The starting design is an antibody Fv set against peptidyl-tRNA hydrolase from Protostomia. Every structure and binding outcome here comes from computation rather than experiment.

Target sequence: MSLVQYVVVRGDLNWPVGALIAQGCHSCVSAIVSNLSDEKTREYINALDSMHKVVLKAENAEQLSELSKVLTENEIPFYCWTEQPENIKTCLATVPREKSVLSKYFKQFKLFQ

Starting design: VH: QVQLVQSGAEVKKPGSSVKVSCKASGGDFSRSTISWVRQAPGQGLEWMGWISVRYGGANYAQKFQGRVIITADESSNTAYMELNSLKSEDTAVYYCAKIQTTRRRTVHVRDYDISFIWGQGTMVTVSS VL: DIVLTQTPLSLPVSLGDQASISCRSSQSLEDFDGDTYLHWYLQKPGQSPKLLIYKVSNRESGVPDRFSGSGSGTDFTLKISRVEAEDLGVYFCSQSLDGPPLTFGAGTKLELK

Modelled complex:
């Protein structure tokens, strides 16, 4: 019930809204499918009507790279999508966790509006 | 197999604009990522910006923000770079370059080998 | 902003010499996937740059095996085991860590003594 994915989308690409939404979809699906052995991930997908996401904006590529390092150091699984053929990182999604576990790593990001 | 052919040399007056074209042949232009890079005489390479052809979003180096416009026309397989308010220090050879990705198969992750295909360059001379 | 610093800026050689060119990055070019996005180009007079080495050590098709690249993190080296006349020109390192935004070193001119 309190499980969320944190999703950070590049806001500096000047891409159409639909393309940005697709990046979020790619990263979220990949984070789930790559972590099906994770108990919280199974709990999340078994309660689809209660699924929540927090969608935040990255101002540049460096913010995604720094976030990736921080999450890796703290053993929080995630998936950072690289869009082809552009070959750029576009979106990072965490595995599902309680908001209280994740929120401290995302204080520097604003909501994607 | 992929080739980029640029428009011819131009001589411009200060304060004017130049628009350089870059026509792609071979490959799938819609899925192309085109960068623009310039080189002043005797100087190094200076990245100006890039565009995703299919998404139409252009991104510019901070130095050129507000002066450069990068576009692509899928119907003609041509990318364009327009530089406004020309100064003598804008005298340079202007290159377009395409990222060429070749899928490298690995056991667990599909990885891409990246190379770059360059146009022949377009000399732009800005003189009073 | 990633800054690439090449040394030396000029490298006088005799034909048959071994040549070594250094490139240092202001930050690591290693991605969390383990790949390192540092490349080497040769530009001969009057020509566009041509790719020699991609991702540190991978030779582009048609590049002789006398060219080799090495390094990791922030420090990289291009070596030419036996310089030939066709190798003369300006060598650039370049990075593509976050896709199309590229930066280049200032170049190293390989020239005859």
């Amino acid at each position: 019930m309190s499980l969320v994915q944190y999703v950070v989308v590049r806001g500096d690409l000047n891409w159409p809204v639909g393309a940005l939404i697709a990046q979020g979809c790619h990263s979220c699906v990949s984070a789930i499918v790559s972590n099906l052995s994770d108990e919280k991930t199974r709990e999340y997908i078994n309660a689809l009507d209660s699924m929540h996401k927090v969608v935040l904006k990255a101002e540049n590529a460096e913010q995604l790279s720094e976030l990736s390092k921080v999450l890796t150091e703290n053993e929080i699984p995630f998936y950072c999508w690289t869009e082809q053929p552009e070959n750029i990182k576009t979106c990072l999604a965490t595995v599902p966790r309680e908001k209280s576990v994740l929120s401290k790593y995302f204080k520097q990001f604003k909501l994607f509006q | 197999q992929v080739q980029l052919v640029q428009s011819g040399a131009e001589v411009k007056k200060p304060g004017s604009s130049v628009k350089v074209s870059c026509k792609a042949s071979g490959g799938d232009f819609s899925r192309s990522t085109i960068s623009w890079v310039r080189q002043a005489p005797g100087q190094g390479l200076e990245w100006m910006g890039w565009i995703s052809v299919r998404y139409g979003g252009a991104n510019y180096a901070q130095k050129f923000q507000g002066r450069v416009i990068i576009t692509a026309d899928e119907s003609s397989n041509t990318a364009y770079m327009e530089l406004n308010s020309l100064k003598s220090e804008d005298t340079a050879v202007y290159y377009c370059a395409k990222i060429q990705t070749t899928r490298r198969r690995t056991v667990h992750v599909r990885d891409y080998d990246i190379s770059f295909i360059w146009g022949q360059g377009t000399m732009v001379t800005v003189s009073s | 902003d990633i800054v690439l610093t090449q040394t030396p800026l000029s490298l006088p050689v005799s034909l048959g010499d071994q040549a070594s060119i250094s490139c240092r990055s202001s930050q690591s070019l290693e991605d969390f996937d383990g790949d390192t996005y540092l490349h080497w180009y040769l530009q001969k007079p009057g020509q566009s740059p041509k790719l020699l080495i991609y991702k540190v050590s991978n030779r582009e098709s048609g590049v002789p095996d006398r060219f080799s690249g090495s390094g990791s993190g922030t420090d990289f080296t291009l070596k030419i085991s036996r310089v030939e006349a066709e190798d003369l020109g300006v060598y650039f390192c370049s990075q593509s860590l976050d896709g199309p935004p590229l930066t280049f070193g200032a170049g190293t001119k390989l020239e005859l003594k």

Numbering runs sequentially along each chain, and antibody residues are marked heavy or light. Heavy CDR-H2 lies across two target loops: heavy Arg54 forms salt bridges with target Glu83 and Glu86, heavy Tyr55 rests on target Trp15 and Ala19, and heavy Trp50 covers target Ile88. Alongside, light Asp31 pairs with target Lys89.

## Trial 1

Can alanine in place of heavy Gly57 out-bind the starting design? Yes, it is predicted to, and this variant becomes the parent sequence for the next trial.

Glycine only grazes target Leu13, Asn14 and Trp15, whereas alanine's methyl group settles against Asn14, plausibly filling a small gap. Heavy Thr33 also gains contact with target Glu86, although heavy Tyr55 loses its hydrogen bond to target Glu83.

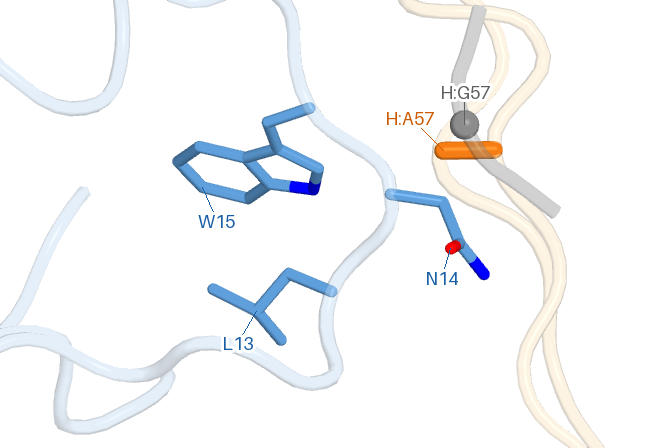
Alanine in place of heavy Gly57 near target Leu13, Asn14 and Trp15, with the old side chain gray, the new one orange and target residues blue. Throughout, dashed lines are the polar contacts of just the one model drawn; the text goes by what most predictions agree on, which may be fewer bonds.

## Trial 2

What follows from phenylalanine in place of heavy Trp50 and glycine in place of heavy Ala58? Predicted binding is reduced, so the parent sequence stays.

Tryptophan spans target Glu86 and Ile88, but the smaller ring keeps only Glu86. Heavy position 58 skims target Asn14 either way. Lost coverage of Ile88 is a reasonable explanation, though the substitutions are not separated.

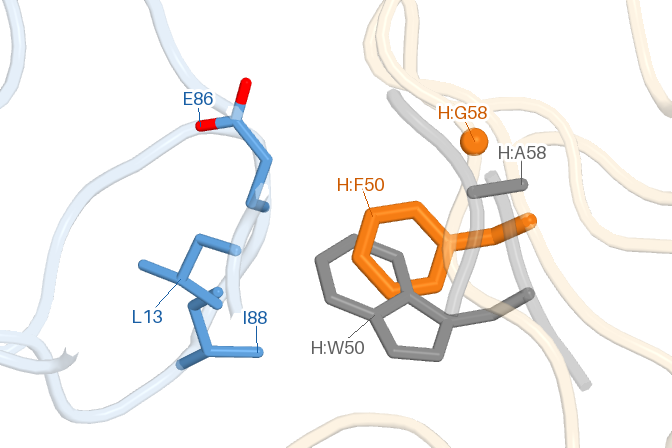
Phenylalanine in place of heavy Trp50 and glycine in place of heavy Ala58, with target Leu13, Glu86 and Ile88.

## Trial 3

Which way does binding move with leucine in place of heavy Arg54 and glutamate in place of light Asp31? Sharply downward, in the prediction.

The variant has no reliable pose. Leucine cannot reproduce arginine's salt bridges to target Glu83 and Glu86 or its hydrogen bond to the Gln84 backbone. Glutamate retains the charge that pairs with target Lys89, making the lost arginine the likelier cause.

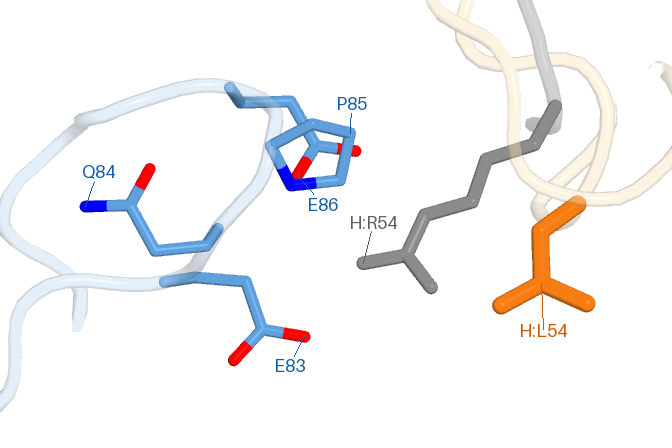
Leucine in place of heavy Arg54, with target Glu83, Gln84, Pro85 and Glu86.

## Trial 4

How would you describe the impact of asparagine in place of heavy Tyr55? Strongly negative, according to the model.

Tyrosine lies against target Trp15, Pro16 and Ala19. Asparagine keeps the first two and adds a hydrogen bond to target Glu86, but loses Ala19, while light Pro100 leaves target Ile88. A new polar contact apparently cannot replace a broad ring on this nonpolar patch.

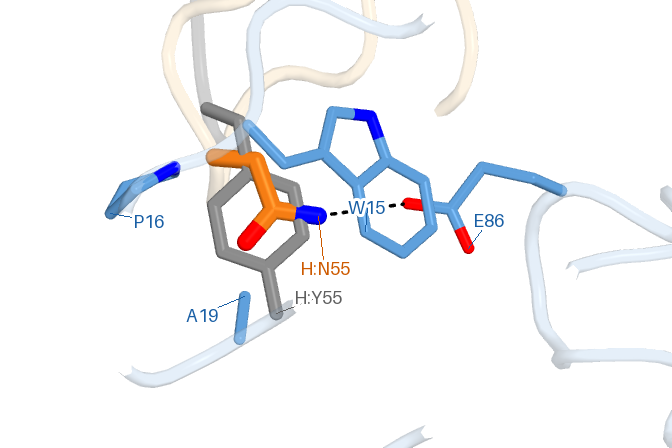
Asparagine in place of heavy Tyr55, with target Trp15, Pro16, Ala19 and Glu86.

## Trial 5

With leucine in place of heavy Ile99 and glycine in place of heavy Val107, is binding worse than the parent sequence's? No, it is predicted to be better, and both substitutions carry forward.

Isoleucine merely brushes target Pro85 and Asn87, while leucine, branching farther from the backbone, fits against Glu86. Heavy position 107 makes no lasting contact in either form, but heavy Arg110 gains a hydrogen bond to the target Cys80 backbone. Better packing or a more flexible CDR-H3 could be responsible.

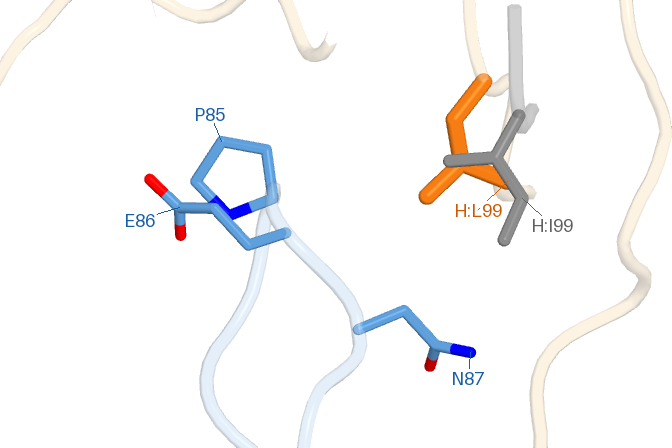
Leucine in place of heavy Ile99, with target Pro85, Glu86 and Asn87.

## Trial 6

How does a variant with alanine in place of heavy Trp50 and tyrosine in place of light Asp31 fare? It is predicted to fare far worse than the parent sequence.

Alanine gives up tryptophan's contacts with target Glu86 and Ile88. Tyrosine leans on target Lys89 and hydrogen-bonds to the Cys80 backbone, but forfeits the salt bridge. Heavy Thr33, Ala57 and Thr101 also lose contacts, suggesting a wider loosening that either substitution might cause.

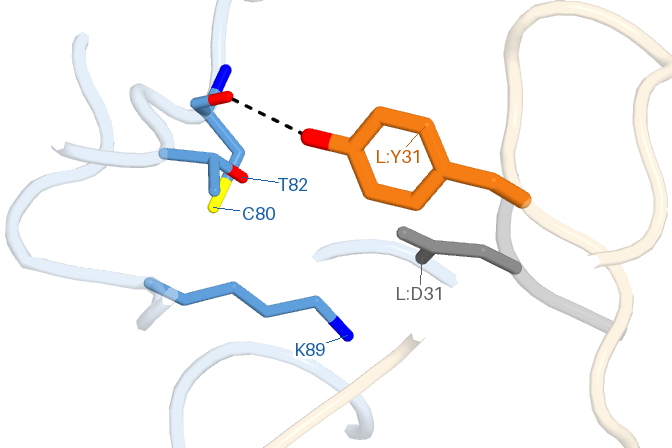
Tyrosine in place of light Asp31, with target Cys80, Thr82 and Lys89.

## Trial 7

Can a variant with arginine in place of heavy Trp50 and glycine in place of heavy Arg54 out-bind the parent sequence? No, its predicted binding falls far short.

No dependable pose emerges. The pair removes both the ring over target Ile88 and the salt bridges to target Glu83 and Glu86. A positive charge elsewhere in the heavy chain seems unable to compensate.

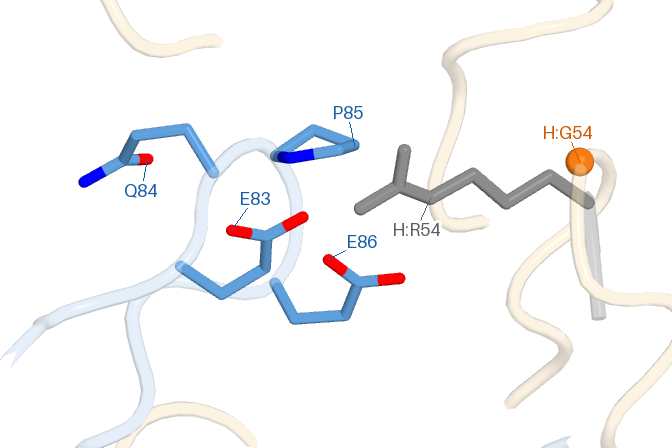
Glycine in place of heavy Arg54, with target Glu83, Gln84, Pro85 and Glu86.

## Trial 8

What is the consequence of glycine in place of heavy Arg110? Predicted binding is essentially unaltered, and the parent sequence is kept.

Arginine lies along target Tyr79 and Trp81 and hydrogen-bonds to Thr82 and the Cys80 backbone. Glycine holds none of these contacts, so they do not explain the tie. Perhaps immobilizing and desolvating a long, charged side chain costs about what it earns.

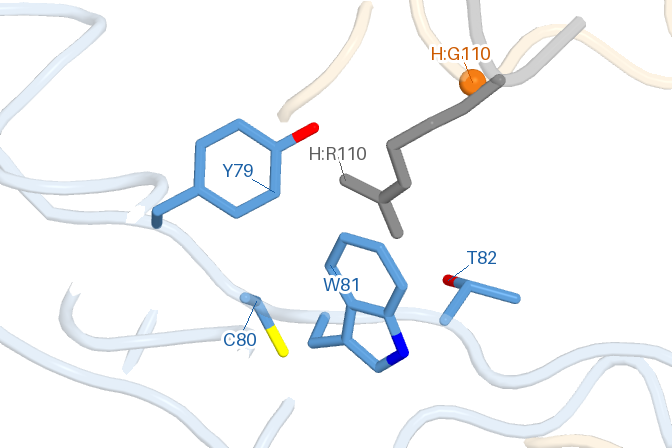
Glycine in place of heavy Arg110, with target Tyr79, Cys80, Trp81 and Thr82.

## Trial 9

Where does binding go with valine in place of heavy Arg54 and valine in place of light Asp98? Steeply downward, the model predicts.

The complex cannot be placed with confidence. Light Asp98 rests against target Ala61 in the parent sequence, and its share of the loss is unknown. A short, nonpolar valine at heavy position 54 would leave target Glu83 and Glu86 without their positive partner.

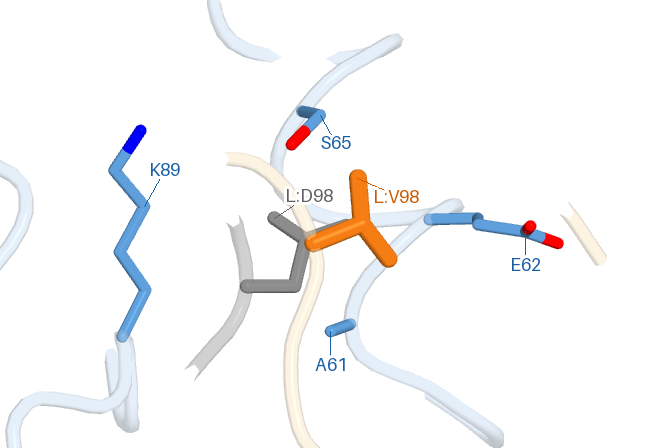
Valine in place of light Asp98, with target Ala61, Glu62, Ser65 and Lys89.

## Trial 10

What impact do threonine in place of heavy Ile114 and leucine in place of light Phe32 have? Negligible, by prediction, and neither is adopted.

Heavy position 114 stays at the fringe of target Asn87. Leucine keeps phenylalanine's contact with target Ser68 and adds Phe78 and Cys80. This site may accept either nonpolar shape, unless the two substitutions offset each other.

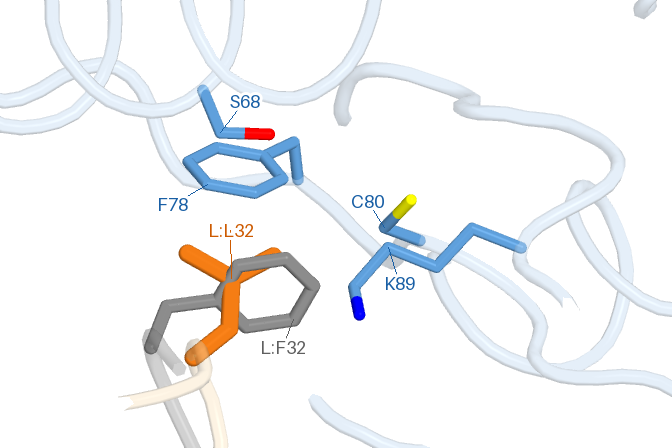
Leucine in place of light Phe32, with target Ser68, Phe78, Cys80 and Lys89.

## Trial 11

Does serine in place of heavy Tyr55 bind worse than the parent sequence? Yes, far worse in the model.

No trustworthy pose remains. Serine retains a hydroxyl but lacks the ring that covers target Trp15, Pro16 and Ala19. Together with the asparagine result, this suggests that tyrosine's bulk and flat surface are what count.

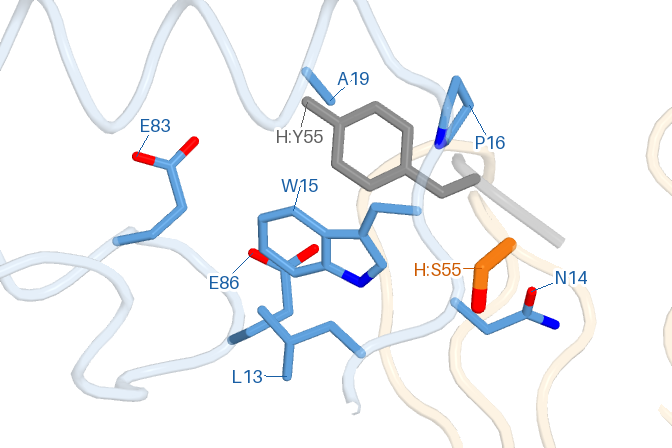
Serine in place of heavy Tyr55, with target residues including Trp15, Pro16 and Ala19.

## Trial 12

How does a variant with alanine in place of heavy Arg54 and tyrosine in place of heavy Leu99 fare? It is expected to bind less well than the parent sequence.

Alanine loses the salt bridges and the target Gln84 backbone bond. Tyrosine trades leucine's contact with target Glu86 for Pro85 and Asn87. Heavy Tyr55 regains its hydrogen bond to target Glu83, which may help explain why this loss is milder than in the other variants lacking heavy Arg54.

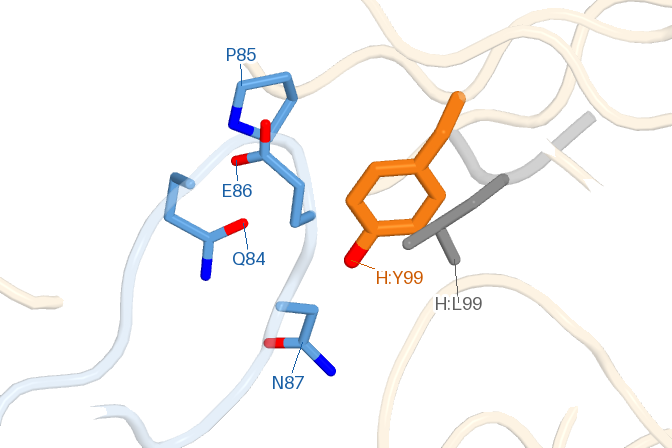
Tyrosine in place of heavy Leu99, with target Gln84, Pro85, Glu86 and Asn87.

## Trial 13

Can glutamate in place of heavy Ala57 out-bind the parent sequence? No, it is predicted to fall short by a wide margin.

Alanine sits against target Asn14, whereas the glutamate variant finds no convincing pose. With alanine favored over glycine, the space probably suits a methyl group but not a long, charged side chain.

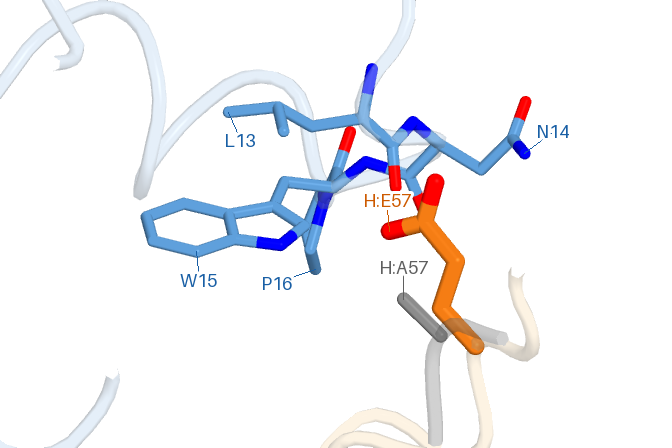
Glutamate in place of heavy Ala57, laid onto the earlier design's pose, with target Leu13, Asn14, Trp15 and Pro16.

## Trial 14

What results from valine in place of heavy Thr33 and isoleucine in place of heavy Gln100? Predicted binding is enhanced, and both join the parent sequence.

Valine swaps threonine's hydroxyl for a methyl group, keeping target Glu86 and adding Pro85, whose ring suits a nonpolar neighbor. Heavy position 100 has no persistent target contact before or after, though heavy Arg110 gains a hydrogen bond to target Tyr79. Isoleucine may help shape CDR-H3, so valine cannot take sole credit.

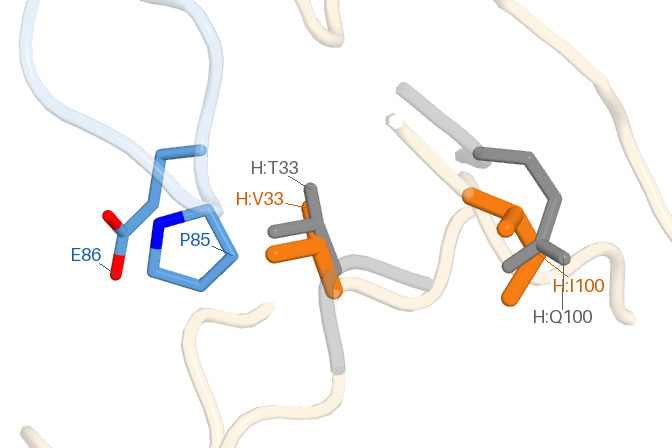
Valine in place of heavy Thr33 and isoleucine in place of heavy Gln100, with target Pro85 and Glu86.

## Trial 15

In which direction does isoleucine in place of heavy Thr101 move binding? Downward, by prediction.

Both side chains touch target Asn87, but only threonine can hydrogen-bond to target Gln84. Heavy Ala57 also loses target Asn14, and heavy Arg110 loses its bond to target Tyr79. The hydroxyl appears useful at this polar spot.

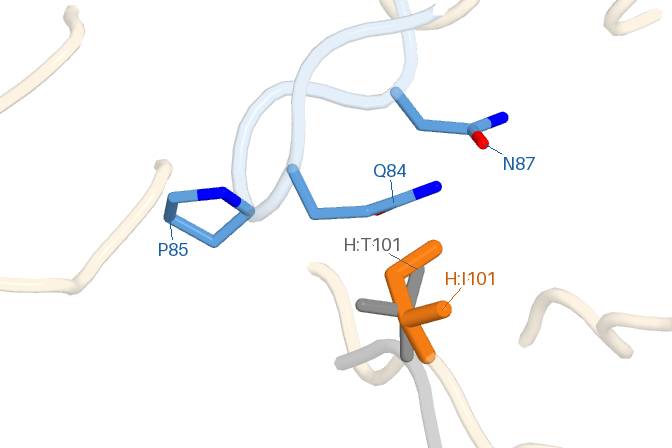
Isoleucine in place of heavy Thr101, with target Gln84, Pro85 and Asn87.

## Trial 16

How would you describe the impact of leucine in place of heavy Arg110 and valine in place of heavy Ile114? Negative, in the model, so the parent sequence stands.

Leucine loses the hydrogen bond to target Tyr79 and only skims Tyr79 and Thr82. Valine, like isoleucine, hardly reaches target Asn87. Since glycine at heavy position 110 is tolerated in an earlier parent sequence, the lost bond is an uncertain explanation.

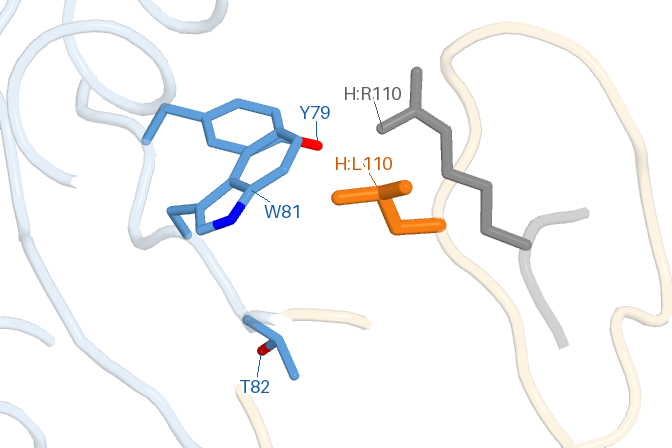
Leucine in place of heavy Arg110, with target Tyr79, Trp81 and Thr82.

## The resulting design

The best design comes from trial 14 and carries heavy Val33, Ala57, Leu99, Ile100 and Gly107, with the light chain unchanged. It is predicted to bind far better than the starting design, with a confidently modelled interface.

Final design: VH: QVQLVQSGAEVKKPGSSVKVSCKASGGDFSRSVISWVRQAPGQGLEWMGWISVRYGAANYAQKFQGRVIITADESSNTAYMELNSLKSEDTAVYYCAKLITTRRRTGHVRDYDISFIWGQGTMVTVSS VL: DIVLTQTPLSLPVSLGDQASISCRSSQSLEDFDGDTYLHWYLQKPGQSPKLLIYKVSNRESGVPDRFSGSGSGTDFTLKISRVEAEDLGVYFCSQSLDGPPLTFGAGTKLELK

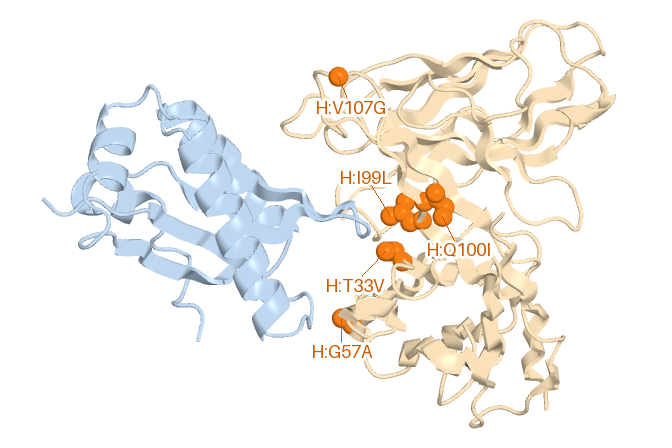
The whole final complex, with the target pale blue, the binder pale orange and side chains that differ from the start as orange spheres.

## What this target wants

The predictions favor a firm CDR-H2 core: arginine at heavy 54 for target Glu83 and Glu86, tyrosine at heavy 55 over target Trp15, Pro16 and Ala19, and tryptophan at heavy 50 reaching target Ile88. The evidence for heavy 50 and 54 comes from paired substitutions, as does the case for light Asp31 beside target Lys89.

Around that core, they favor alanine at heavy 57 against target Asn14 and threonine's hydroxyl at heavy 101 for target Gln84. Modest nonpolar side chains at heavy 33 and 99 appear to suit target Pro85 and Glu86, while heavy 110 and light 32 seem more tolerant. The models argue against shrinking the core aromatics, removing the charge at heavy 54, putting glutamate at heavy 57, or trading the hydroxyl at heavy 101 for nonpolar bulk.